Designing a minibinder against a bacterial cupin domain protein

The target is a quercetin 2,3-dioxygenase C-terminal cupin domain-containing protein from Chromobacteriaceae.

Target sequence: MNTDNVVALITPGPQRHLARFHIALGDPSLIYGQQDIASITFRREGNELALYHMALGISETRRIVLPGDEIQLQVDSKMLLIIVRAVSATHVLIDA

Starting minibinder sequence: SKLKKKIKGPGTNIFFEKDGEDIILQVEINDPNMTVEEKIDKIAEVVKEYLGEDFAKKTKKLLELVFERMLQ

This is the structural model for those sequences.
């Protein structure tokens, strides 16, 4: 089943200034390192918000996240910091 | 130096920003007449234009995996 999907692409920033993203739940966002890429997808699962992290050649990971959580993801030699700011029925607001 | 581009079209929004080695590329495809496969191909075309063929191939493969796992 296909729906109208919005795909957001995120690259890691080396500085302390974060960009703000509104990401539709279920839509993948891509993170670009120097040579590798990864994806994140936020999904509502019951009363919980799950974050899925996927990359080629690596088993997916799933974790429960809450507003205020700070999440670190490694892509190549870069560390991406994601801050979950707010969650609605359809979107998550993050700083990354 | 900082480079920004914003392109809006029917069913497609592209935002590109590059600041040194840091790249933000957002592609939103809202066209209800496109299949998932068509959306992935369009995204890969945009990635190729801004980030090169190697990232475009990886993006296509990763999005195919993601949609196989997440869509039901």

Every structure and binding effect described here is predicted by computation, not measured.

The first design makes L51V/K58R. Binder Leu51, in the first helix, rests on target Tyr32, while Lys58, in the second, touches target Ile37 and hydrogen bonds to the Gln35 backbone. The pair is predicted to bind more weakly. Val51 still reaches Tyr32 and Arg58 keeps the hydrogen bond, but the Ile37 contact is gone. Either change could be responsible. Only improvements are carried forward, so the starting sequence remains the incumbent, the best design so far.

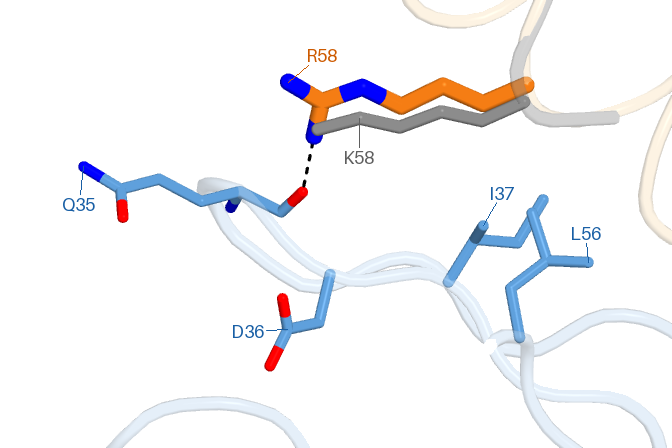
K58R near target Gln35 and Ile37, with the old side chain gray, the new one orange and target residues blue. These views use one predicted model apiece and draw its polar contacts as dashes; a bond that most other predictions lack is treated as absent in the text.

Next comes I24T, in the binder's second strand, where isoleucine only grazes target Leu9. This design is expected to be a much stronger binder and becomes the incumbent. The binder shifts, and Thr24 pairs its backbone with Leu9 and lies against target Phe21. In the first strand, binder Thr12 and Asn13 gain hydrogen bonds to the backbone of target Pro28 and Leu30, and Ile14 meets Tyr32. The smaller side chain may let both strands settle against the target's own.

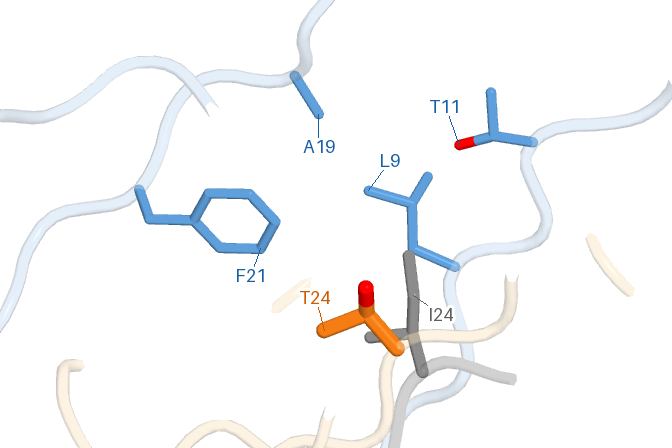
I24T beside target Leu9, Thr11 and Phe21.

F55L alters a second-helix residue that contacts target Tyr32, Gln35 and Ile37. The change is predicted to be harmless but brings no gain, and is not kept. Leucine still reaches Tyr32 and Ile37, suggesting that this patch does not require an aromatic ring.

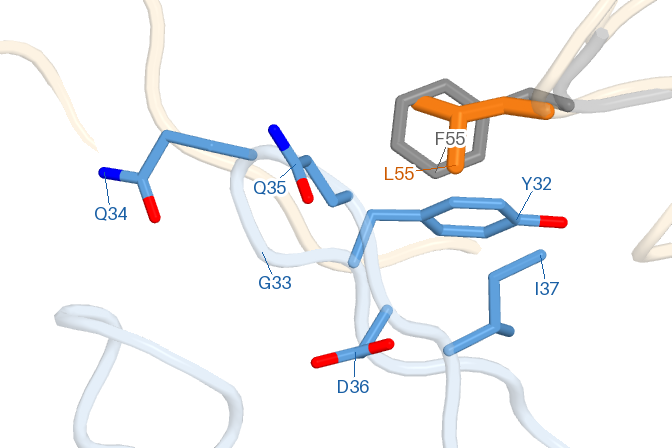
F55L among target Tyr32, Gln35 and Ile37.

T12V replaces the first-strand threonine that hydrogen bonds to the backbone of target Pro28. It is predicted to destabilize the complex greatly. Val12 finds no lasting partner, the binder moves, and its residues 13 to 15 lose contacts with target Leu30, Tyr32 and Phe21. Valine has nearly the shape of threonine but lacks the hydroxyl, so that group probably anchors the strand.

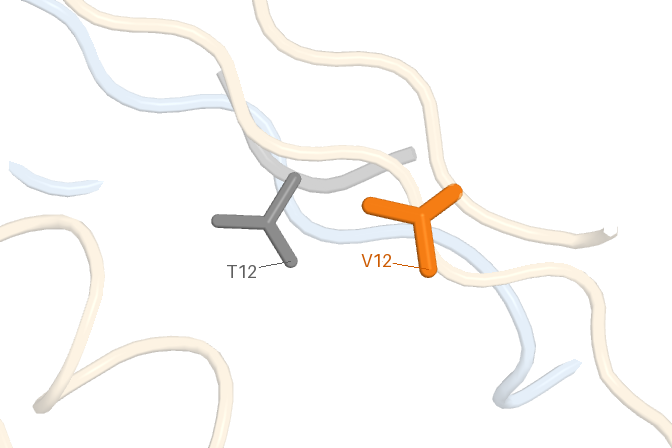
T12V, with the old binder laid onto the new pose and no target residue close enough to draw.

In P10V/F55L, the old residues are binder Pro10, in the first strand against target His91, and Phe55, on target Tyr32, Gln35 and Ile37. The calculation favors the pair, which becomes the incumbent. Val10 only brushes target Asp27 and Pro28, and Leu55 touches Tyr32 and Gln35. Binder Gly11 gains a backbone hydrogen bond to Asp27, and the second strand slides so that Thr24 pairs with target Thr11 instead of Leu9. Since F55L alone was neutral, removing the proline probably matters, perhaps by freeing the backbone to form a more regular strand.

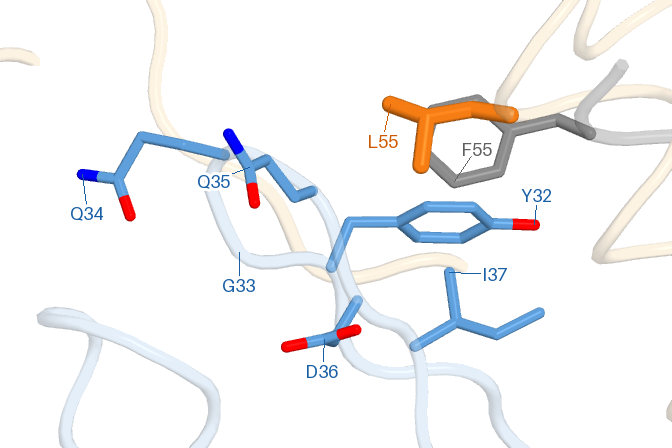
F55L near target Tyr32, Gln35 and Ile37.

I14Y/E28P changes both binder strands. Ile14 lies on target Leu30 and Tyr32, and Glu28 pairs its backbone with target Val7. The design is predicted to bind far more weakly. Tyr14 keeps the same partners, but Pro28 of the binder merely touches target Asn5, and the second strand slips out of register. Proline has no amide hydrogen to give to a neighboring strand, making it a likely culprit, although the tyrosine may contribute.

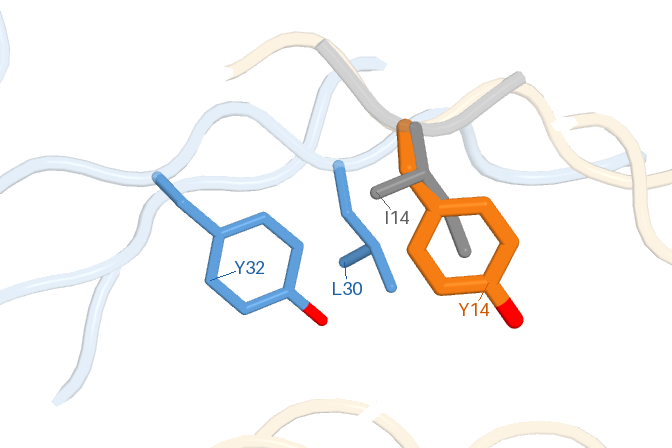
I14Y against target Leu30 and Tyr32.

I14M/E28A revisits the same binder positions, with their contacts to target Leu30, Tyr32 and Val7. Predicted binding is essentially unchanged, and the incumbent stands. Met14 covers the same patch, while Ala28 loses the Val7 pairing and binder Asn13 gains contacts with target Ile23, Pro28 and Ser29. Gains may offset losses here, but losing the Val7 pairing is evidently not always costly.

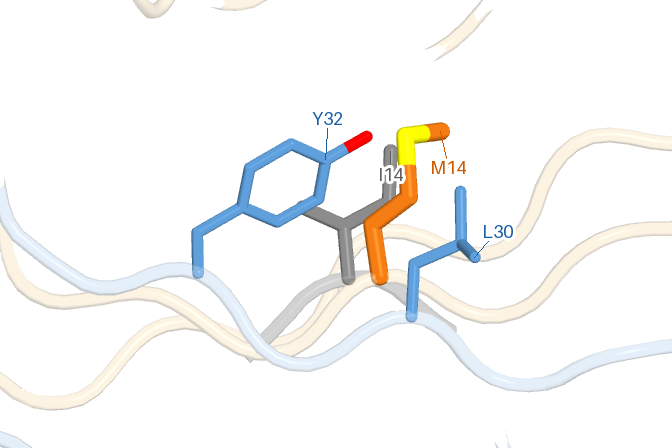
I14M against target Leu30 and Tyr32.

E38R reverses the charge of a first-helix residue that has no persistent target contact. The calculation disfavors it. Arg38 has no steady partner either; elsewhere, binder Ile14 loses target Leu30 and Leu55 gains Ile37. These contacts do not clearly explain the result.

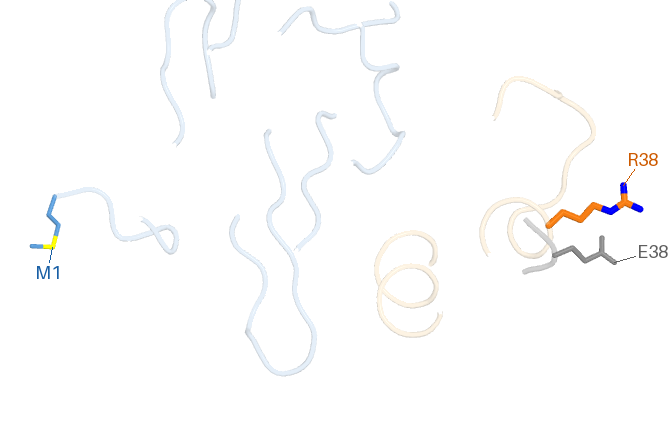
E38R with target Met1.

L62A shortens a second-helix leucine that nestles among target Ile37, Ala38, Ser39, Met54, Ala55 and Leu56. This design is expected to be a weaker binder. Ala62 touches only target Leu30, and binder Val47 and Leu51 come away from Tyr32. A methyl group probably leaves this largely nonpolar hollow underfilled, loosening the helices.

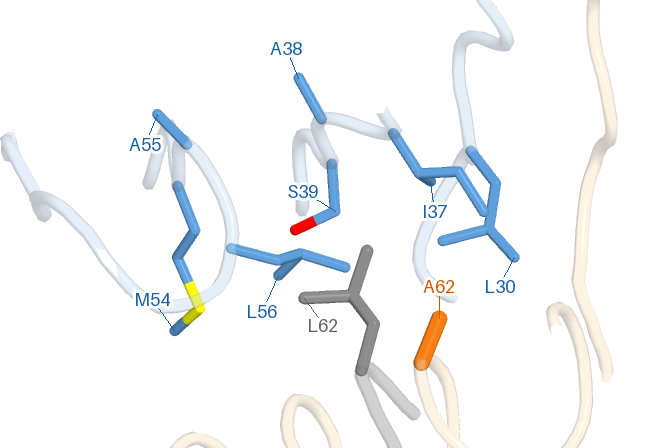
L62A among target Leu30, Ile37, Met54 and Leu56.

L62F/R69Q changes that same leucine along with binder Arg69, which lies on target Met54 and forms a salt bridge with Glu60, close to the like charge of Arg43. The pair is predicted to be very harmful. Phe62 keeps the leucine's partners and adds Leu30, while Gln69 stays on Met54 and Glu60 without the salt bridge. Binder Lys58 and Lys61 leave target Leu56, and the strand register slips. The ring may be too bulky for the hollow, though this design cannot separate the two changes.

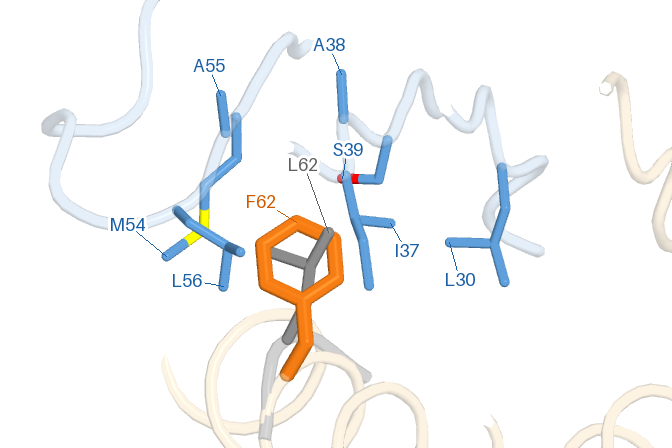
L62F among target Leu30, Ile37, Met54 and Leu56.

V10N/L55Q puts amides in place of binder Val10, which skims target Asp27 and Pro28, and Leu55, which rests on Tyr32 and Gln35. It is predicted to destabilize the complex. Asn10 hardly touches Asp27, while Gln55 contacts Tyr32 and Ile37 and hydrogen bonds to the Gly33 backbone. That new bond apparently does not repay the cost, which cannot be assigned to either position.

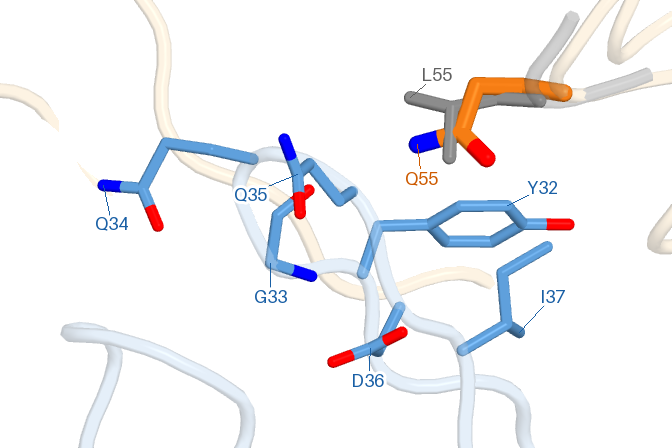
L55Q near target Tyr32, Gly33 and Ile37.

Y50F removes the hydroxyl from a first-helix ring that lies on target Ile10. The calculation is indifferent, and tyrosine stays. Phe50 makes the same contact, so the ring appears to be the useful part.

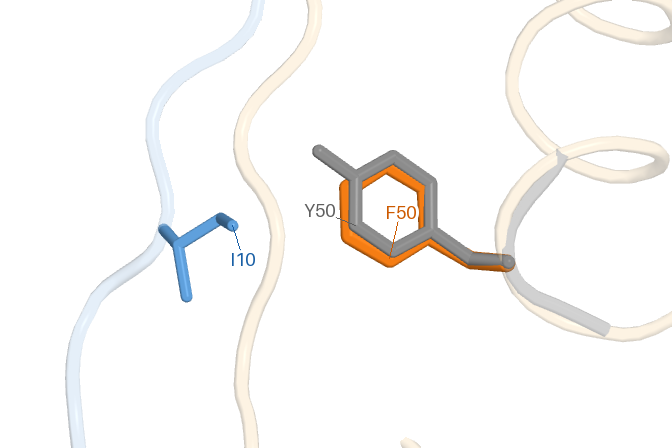
Y50F against target Ile10.

T24P replaces the binder threonine that pairs with the backbone of target Thr11 and touches Phe21. The design is expected to be a much weaker binder. Pro24 keeps Phe21 but loses the pairing, and the bond from binder Gly11 to target Asp27 goes too. Proline's missing amide hydrogen probably interrupts the sheet shared by the two proteins.

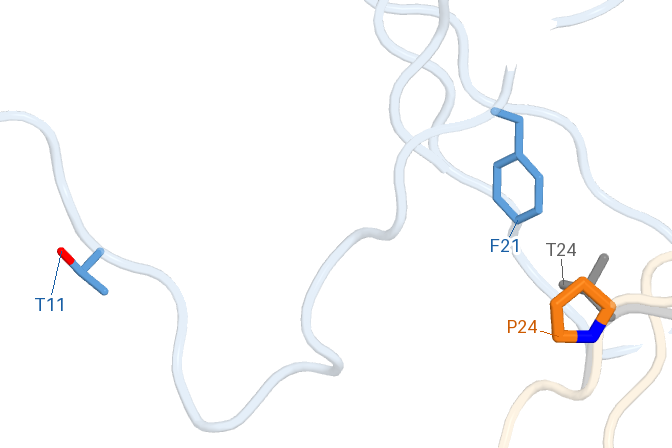
T24P beside target Thr11 and Phe21.

I14L/L55K changes binder Ile14, on target Leu30 and Tyr32, and Leu55, on Tyr32 and Gln35. The pair is predicted to be harmless, without displacing the incumbent. Leu14 keeps its partners, and Lys55 lies on Tyr32 while hydrogen bonding to the backbone of target Gln34. Lysine's long carbon chain can plausibly stand in for leucine here.

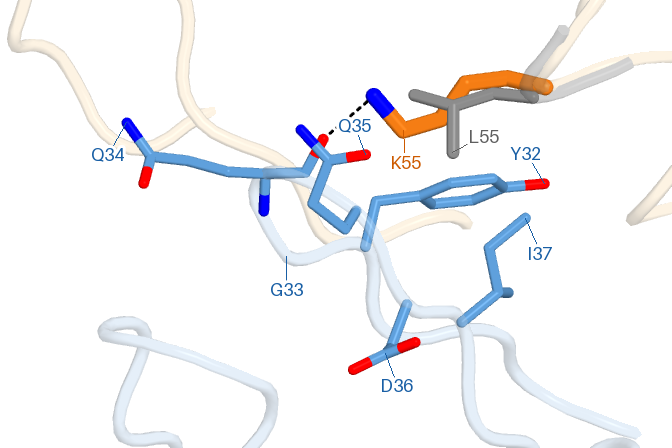
L55K near target Tyr32 and Gln34.

R69M removes the binder arginine that contacts target Met54 and bridges to Glu60 near Arg43. Binding is predicted to stay about the same, so arginine is retained. Met69 touches target Tyr52, Met54 and Glu60. Added packing and relief from Arg43 repulsion may balance the lost salt bridge. Its dispensability also casts more suspicion on Phe62 in the earlier L62F/R69Q design.

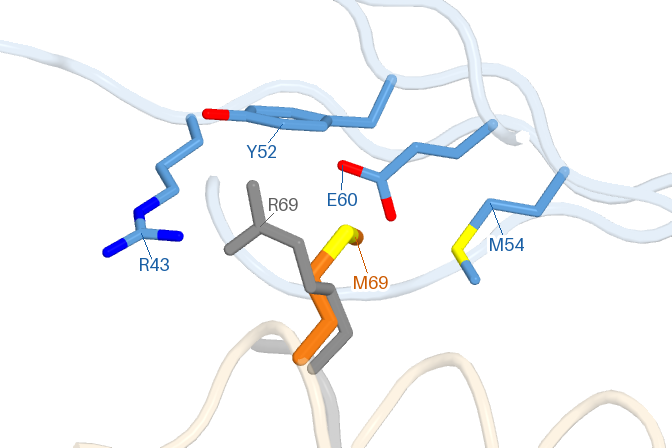
R69M among target Arg43, Tyr52, Met54 and Glu60.

E21Q neutralizes a second-strand residue in only faint contact with target Gly13. The calculation neither favors nor disfavors it, and it is set aside. Gln21 now leans on target Ile10, but the charge here seems unimportant.

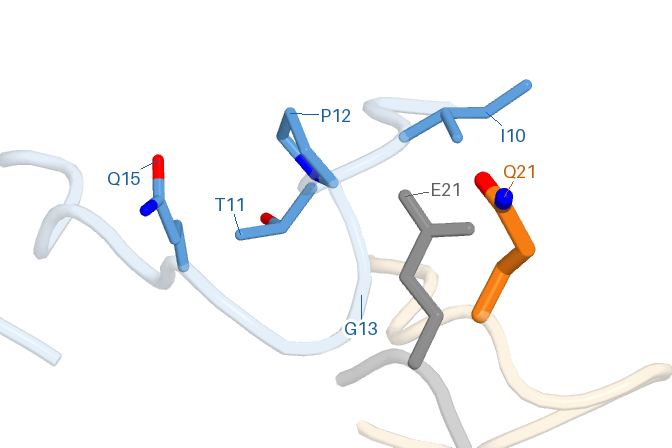
E21Q near target Ile10 and Gly13.

T24S takes a methyl group from the binder threonine paired with target Thr11 and resting on Phe21. It is predicted to bind about as tightly, and threonine stays. Ser24 keeps Phe21 and hydrogen bonds to the backbone of target Ile10 through both its main chain and its side chain. A small side chain on a backbone free to pair seems sufficient.

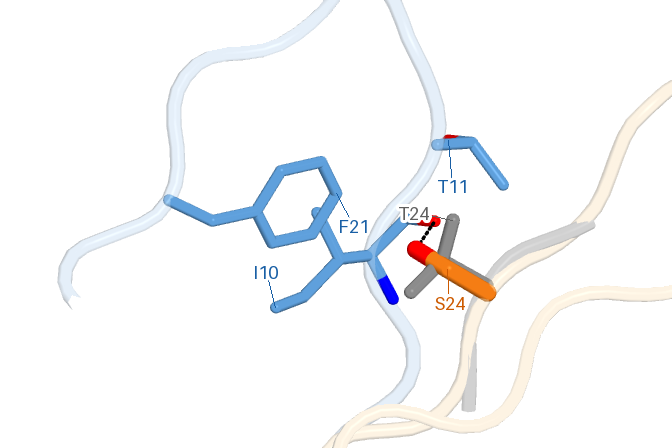
T24S beside target Ile10, Thr11 and Phe21.

L65K introduces a charge in the second helix, where leucine touches target Met54. The change is predicted to be neutral and is not adopted. Lys65 still lies along Met54 and hydrogen bonds to the backbone of target Ala55 and Ile58, which may compensate for its greater polarity.

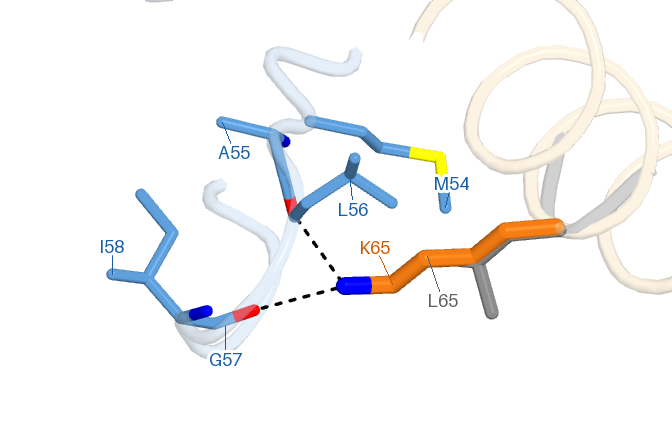
L65K near target Met54, Ala55 and Ile58.

V10L/Q26N changes binder Val10, lightly touching target Asp27 and Pro28, and Gln26, whose backbone pairs with target Leu9. Predicted binding again matches the incumbent, which stands. Leu10 rests on Asp27, and Asn26 preserves the pairing, as is reasonable for a main-chain interaction.

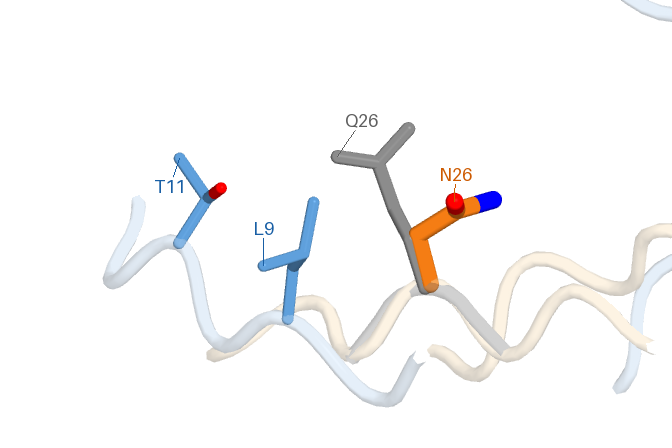
Q26N beside target Leu9 and Thr11.

The best design overall carries P10V/I24T/F55L and is predicted to bind far more tightly than the start, with a confidently modelled interface.

Final minibinder sequence: SKLKKKIKGVGTNIFFEKDGEDITLQVEINDPNMTVEEKIDKIAEVVKEYLGEDLAKKTKKLLELVFERMLQ

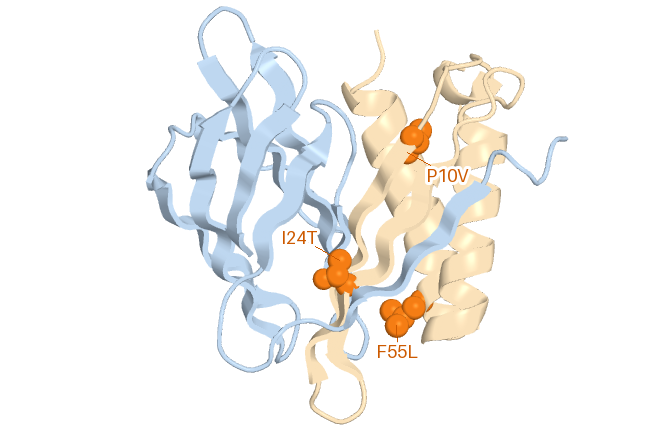
The final complex, with the target pale blue, the binder pale orange and side chains that differ from the start as orange spheres.

The predictions favor a binder that pairs its strands with two stretches of this target, Asn5 to Gly13 and Asp27 to Tyr32. Along the first, binder position 24 does best with a small side chain, threonine or serine, next to target Phe21. Along the second, they favor the hydroxyl of binder Thr12, accept isoleucine, leucine or methionine at 14, and retain Phe15 against target Phe21, Ile31, Leu80 and Ala96. Proline is best avoided in these strands: it is strongly disfavored at 24 and suspect at 10 and 28.

The helices supply much of the nonpolar packing. The calculations favor leucine at binder position 62, in the hollow around target Ile37, Met54 and Leu56, where alanine is disfavored and phenylalanine is suspect. Binder Val47, Leu51 and Leu55 cover target Tyr32, and either tyrosine or phenylalanine at 50 covers Ile10. Binder positions 55, 65 and 69 accept certain long side chains, charged or nonpolar, though the extra hydrogen bonds tried at 55 and 65 bring no predicted gain. Finally, the predictions prefer to leave binder Glu38 and the Leu51 and Lys58 pair as they are.